Designing a minibinder for a DUF1416 protein

A tryptophan, the only one in the target, lies on a strand at the site where this 79-residue minibinder docks. The target is a DUF1416 domain-containing protein from Actinomycetes. All structures and effects on binding described here are computed predictions, not measurements.

Target sequence: MTVSEAGSQAVVQGRVTQNGTAVPVGYARLLNSDGEFVAEVPLGEDGGFRFFAAPGNWTLRVLAPGDLRAERAVVASTGKVAEIDVAV

Starting binder: SEELVDKIADKITKLIKKFQKKYGAEDRPIAFGFRIDENGVYLGPINFADPDDERGKKISEELQREIYELIAEVMKEEQ

Co-folded model of the target and the binder:
């Protein structure tokens, strides 16, 4: 099986914006179905985030300065990229 | 370099599966956040086990340390 077959990876990625402008400071988090913290990544300058995740149901939580936050339900599926843009 | 990101992500995934087998945690869904850009490498915290459990906290810290070492090794090879 080659790495070009996306069957071994599930990806959740996207960008965080406010009023159409990238939010370059903050964090994206994945919480499991019990609401427990599993993983976090700082946002990129373009507001970008990327997770490699086990297949299943996750909650994506975004935290940014100014008490900005948002949550989105997301499904990670083997071999697929879940693209989700988050407005705060 | 998406090829570099994919290489590192594959290695991290394999390390996590090794940890899951070692600690009997194959049923715990794991995730990690990882990016590389021109300013550096971005790897956020990973919680391998229940954060309120001291043993789980130590395992998560060990995993995080090994992931950083893995990334450093790969980045050195790219020079």
């Amino acid at each position: 099986m080659t790495v070009s077959e996306a069957g071994s990876q599930a990806v959740v990625q996207g960008r965080v914006t406010q009023n159409g402008t990238a939010v370059p400071v903050g964090y994206a988090r994945l919480l499991n179905s019990d609401g427990e913290f599993v993983a976090e990544v700082p946002l990129g300058e373009d507001g970008g985030f990327r997770f490699f995740a086990a297949p299943g149901n996750w909650t994506l939580r975004v935290l940014a300065p100014g008490d900005l936050r948002a949550e989105r339900a997301v499904v990670a599926s083997t071999g697929k990229v879940a693209e989700i843009d988050v407005a705060v | 370099s998406e090829e570099l990101v994919d290489k590192i992500a594959d290695k991290i995934t394999k390390l996590i599966k090794k940890f899951q087998k070692k600690y009997g945690a194959e049923d715990r869904p794991i995730a990690f956040g990882f990016r590389i850009d021109e300013n550096g490498v971005y790897l956020g915290p990973i919680n391998f086990a229940d954060p309120d459990d001291e043993r789980g906290k130590k395992i998560s810290e060990e995993l995080q340390r090994e992931i950083y070492e893995l990334i450093a090794e790969v980045m050195k090879e790219e020079q």

Each candidate is compared with the parent sequence, meaning the best design up to that point. Substitutions always refer to the binder.

What does R35P do to a first-strand arginine that hydrogen bonds to the backbone of target P42? It is computed to be unfavorable. The proline packs against target V41 and the hydrogen bond is gone. Proline also lacks a backbone NH, so it may suit this strand poorly.

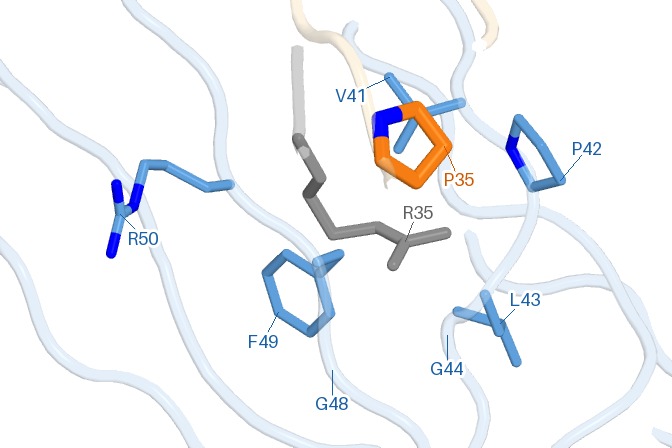
R35P near target V41 and P42, with the old side chain gray, the new one orange and target residues blue. Each close-up shows one of several predicted models, with close polar atoms joined by dashes; the text counts only contacts that most of the models share.

How does Y42E fare, replacing a second-strand tyrosine that rests on target P42? The change is computed to be favorable and enters the parent sequence. The glutamate only grazes P42, while binder R35 gains a hydrogen bond to the backbone of target G48. The ring appears dispensable, though these contacts do not clearly explain the gain.

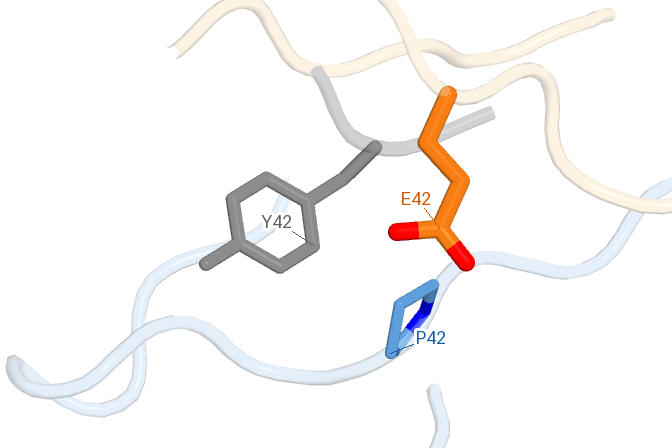
Y42E beside target P42.

What about I30Q+G33M+F34M? Binder I30 shares a backbone hydrogen bond with target A54, G33 brushes target V41, R50 and F51, and F34 packs on target F52. The computed effect is unfavorable. Q30 keeps the backbone bond, M33 meets V41 and M34 still touches F52, but binder R35 loses its bond to G48. Crowding at 33 or a lost ring at 34 could be responsible, and the effects cannot be separated.

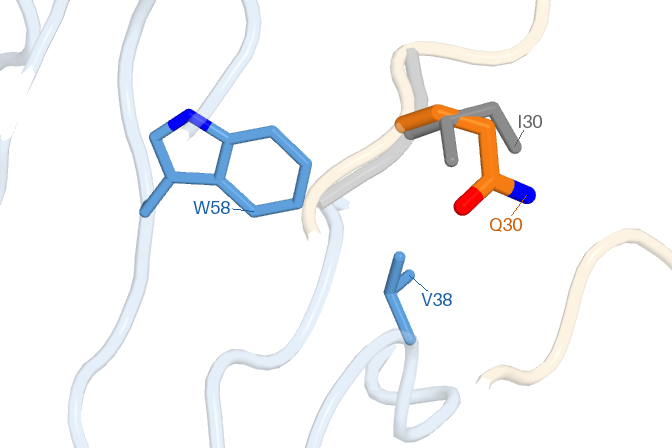
I30Q with target V38 and W58.

What follows from T13I+G44A+P45F? Binder T13 hydrogen bonds to target Q9, binder G44 grazes target E40, and P45 packs on target F37 and E40 while bonding to the E40 backbone. This candidate is computed to be unfavorable. I13 merely packs on Q9, A44 reaches target V41, and F45 keeps F37 and the backbone bond but stops packing on E40. Binder R28 gains a bond to the F37 backbone. The lost polar contact or an altered loop shape may outweigh such additions.

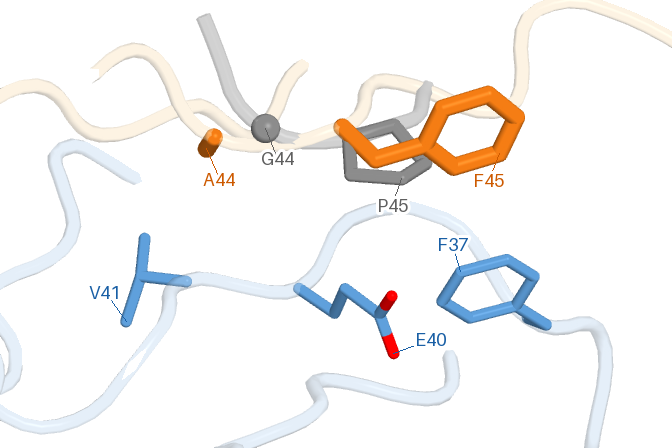
P45F and G44A with target F37, E40 and V41.

And P45G+N47S+E54P? Besides P45, this changes N47, which packs on target F37 and V38 and hydrogen bonds to both backbones, and E54, a second-helix residue without steady target contact. The computed result is about even, so the parent sequence stays. G45 loses its packing, S47 loses the bond to F37, and P54 makes no steady contact. The backbone bonds to target E40 and V38 survive, suggesting that they matter more than these side chains.

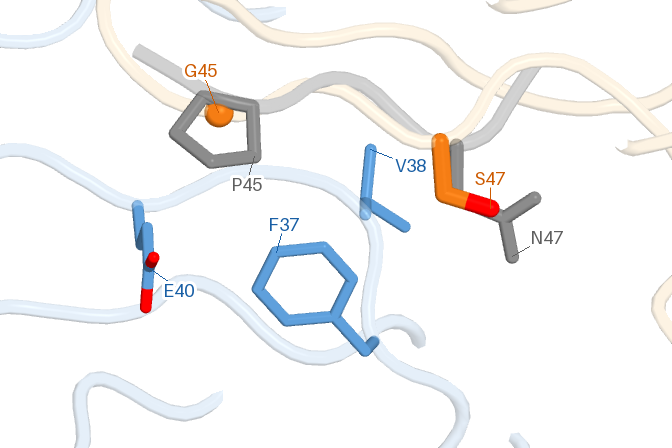
P45G and N47S with target F37, V38 and E40.

What happens when N47F puts a ring in that loop position against target F37 and V38? It is computed to be strongly unfavorable. F47 packs on both and keeps the V38 backbone bond, but the bond to F37 disappears, as does that between binder P45 and target E40. The bulky ring probably displaces the loop from the target strand.

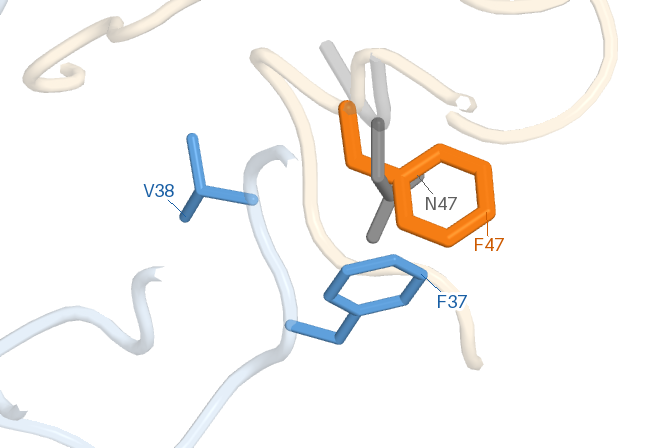
N47F against target F37 and V38.

How does A31W affect the first-strand alanine that packs on target A53 and W58? The computed effect is again strongly unfavorable. No reliable binding pose emerges, so new contacts cannot be described. Most likely, an indole cannot fit where a methyl group sat.

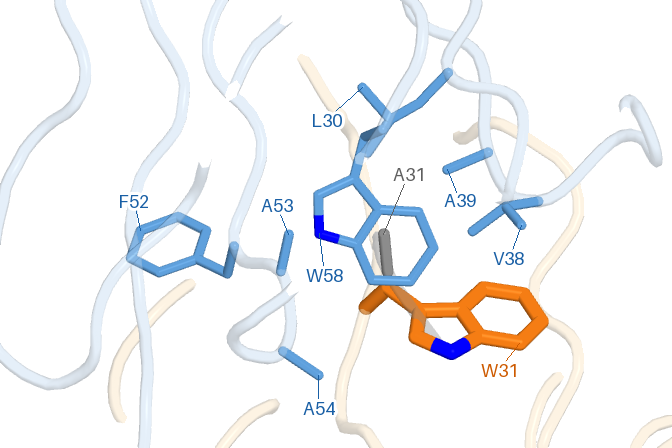
A31W among target L30, A53 and W58.

What comes of P29Y+F32Y+R35S? Binder P29 rests on target W58, F32 packs on target F52 and bonds to its backbone, and R35 bonds to the backbones of target P42 and G48. Together they are computed to be highly unfavorable. Both tyrosines retain the old contacts and Y32 adds a hydrogen bond to target Q9, while S35 loses steady contact. Losing the rigid proline or accommodating a hydroxyl at 32 might be costly, but no substitution is isolated.

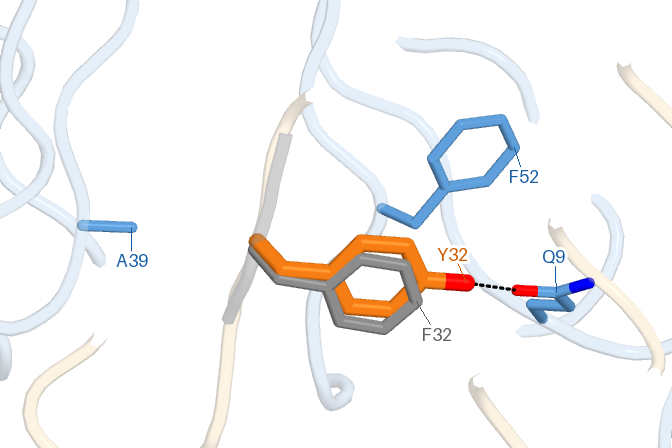
F32Y with target Q9, A39 and F52.

What does R35E alone do, reversing the charge of the residue bonded to target P42 and G48? It is computed to be roughly neutral and is not kept. E35 has no steady target contact, so the arginine's bonds seem expendable. The earlier cost of proline therefore more likely reflects its backbone.

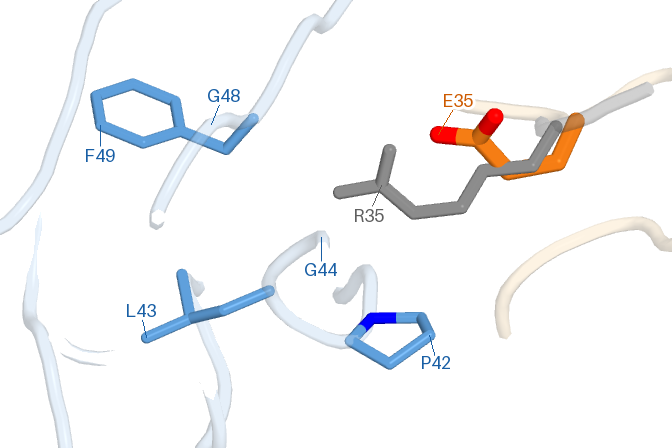
R35E near target P42 and G48.

How about I30Y, at the loop residue bonded through its backbone to target A54? This is computed to be favorable, and the parent sequence takes it up. Y30 preserves that bond and adds packing on target A53 and A54. A flat ring can plausibly cover these small, nonpolar side chains better than isoleucine.

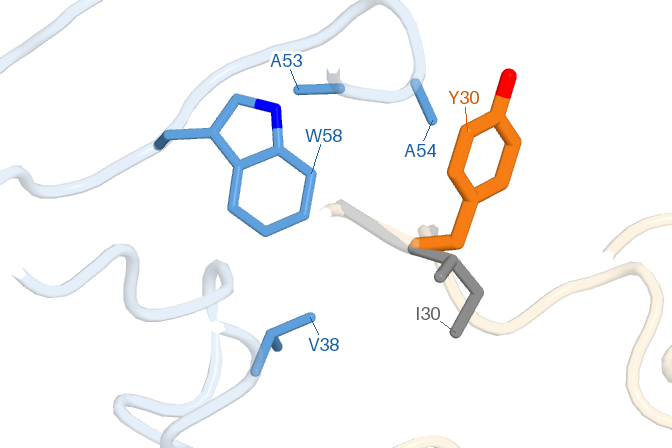
I30Y with target A53, A54 and W58.

What is the effect of D50N, where a loop aspartate lies near the similarly charged target E36? Little change is computed, and D50 stays. N50 removes the like-charge pairing but finds no steady partner. Any repulsion was probably weak.

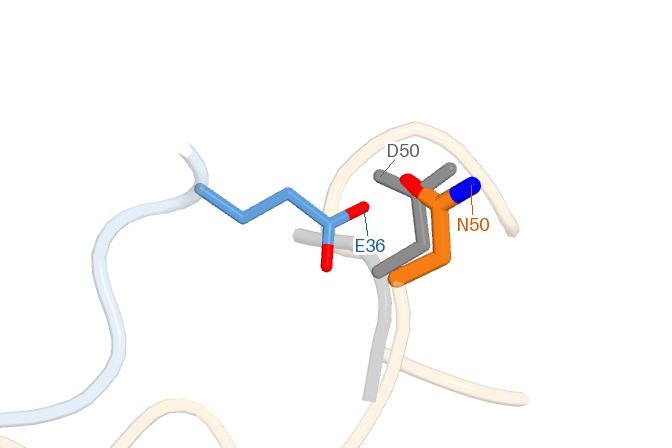
D50N near target E36.

What about G33A, at the strand glycine lightly touching target V41, R50 and F51? This too is computed to be neutral and is left out. A33 packs on V41 and F51, but binder Y30 loses its packing on target A53. A methyl group seems to fit, perhaps with a small offsetting shift.

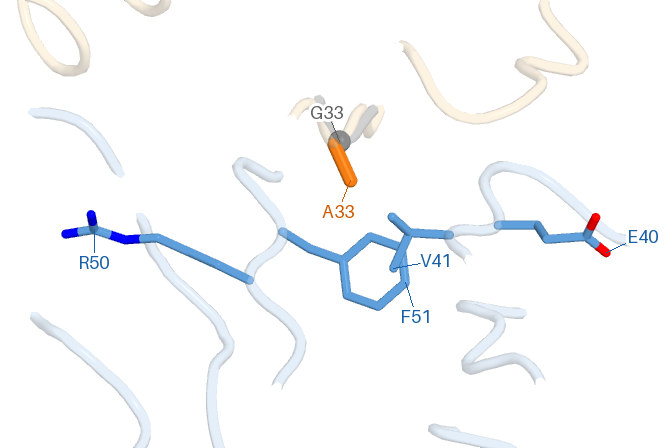
G33A with target V41, R50 and F51.

What does F48I do at a loop position with no steady target contact? The prediction is essentially unchanged, and F48 remains. I48 makes no steady contact either, the likely reason it matters little, although binder E42 now packs on target P42 and Y30 slips off target A53.

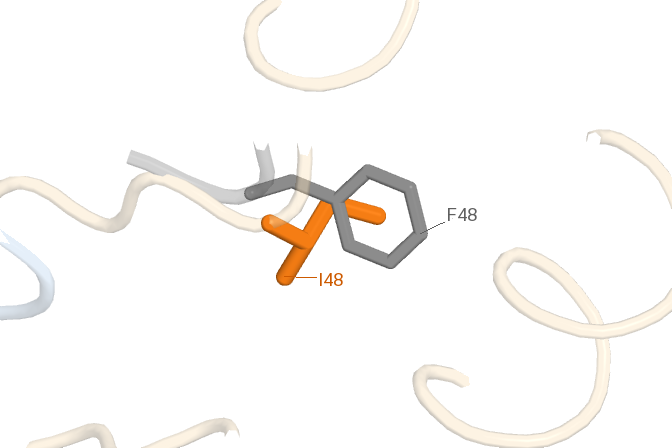
F48I, with no target residue close enough to be drawn.

How does A25Y+N47S+R55E fare? Neither A25, in a loop, nor R55, in the second helix, steadily touches the target, whereas N47 lies against target F37 and V38. The combination is computed to be favorable and becomes the parent sequence. S47 keeps the packing and the V38 backbone bond, without the bond to F37, while Y25 and E55 make no steady contact. Near target E36, both a salt bridge from binder R28 and the like-charge pairing with D50 vanish. The contacts do not explain the gain, and no single substitution can claim it.

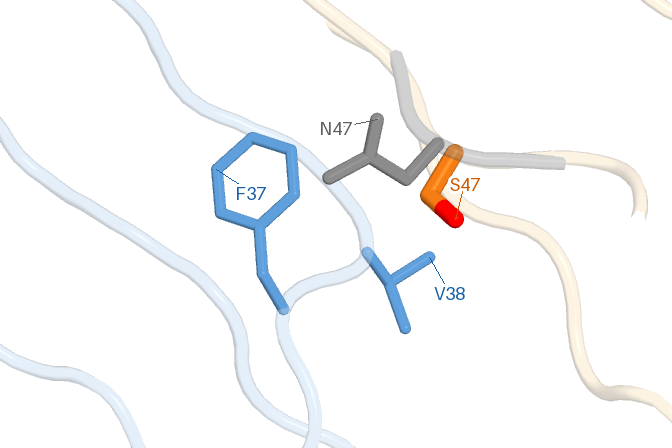
N47S with target F37 and V38.

What does A31I do to the packing against target A53 and W58? It is computed to be strongly unfavorable. As with tryptophan, no trustworthy pose is found. Even a medium-sized, branched side chain appears too large here.

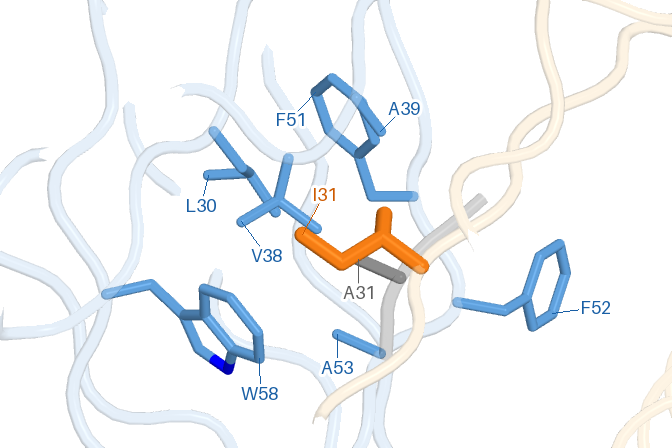
A31I among target L30, A53 and W58.

What happens with D6F, at a first-helix aspartate lacking steady target contact? The substitution is computed to be favorable and is kept. F6 packs on target A6, Q9, V11 and F52, while binder A9 gains packing on Q9 and binder D10 hydrogen bonds to it. The ring probably fills a largely nonpolar patch that a carboxylate could not use, settling the helix against the target.

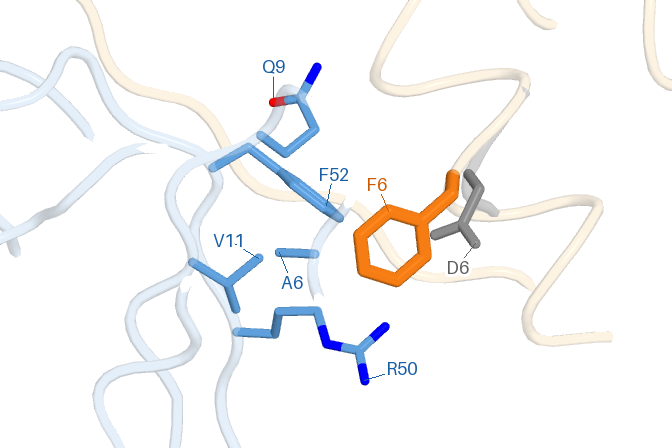
D6F with target A6, Q9, V11 and F52.

The best design overall carries D6F+A25Y+I30Y+Y42E+N47S+R55E. It is computed to be far more favorable than the start, with a confidently predicted interface.

Final binder: SEELVFKIADKITKLIKKFQKKYGYEDRPYAFGFRIDENGVELGPISFADPDDEEGKKISEELQREIYELIAEVMKEEQ

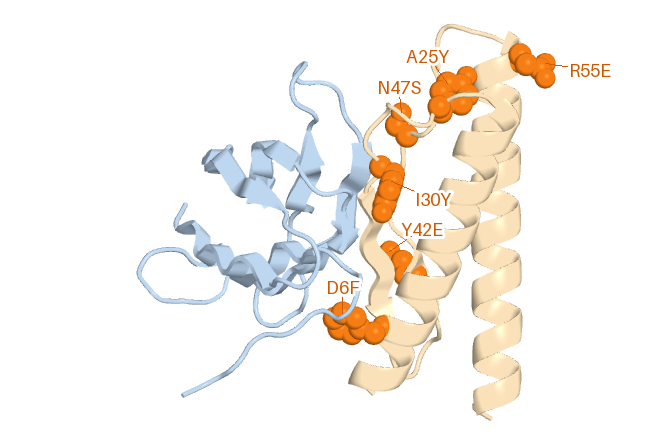
The final complex, with the target pale blue, the binder pale orange and side chains that differ from the start as orange spheres.

What, then, does this target want? The predictions favor backbone pairing on two fronts: binder 30 and 32 with target A54 and F52, and binder 45 and 47 with target E40 and V38. They favor aromatic rings at binder 6, beside target V11 and F52, and at 30, over target A53 and A54. Binder V5, A9, F32 and F34 also surround F52, P29 rests on target W58, D10 and T13 hydrogen bond to target Q9, and E2 forms a salt bridge with target R50, though none of these was changed alone.

Small side chains are favored where the fit seems close: alanine at binder 31, glycine or alanine at 33, and serine or asparagine at 47. Glutamate is preferred over tyrosine at 42, while 35, 48 and 50 show some tolerance. The predictions argue against bulk at 31, a ring at 47 and proline at 35.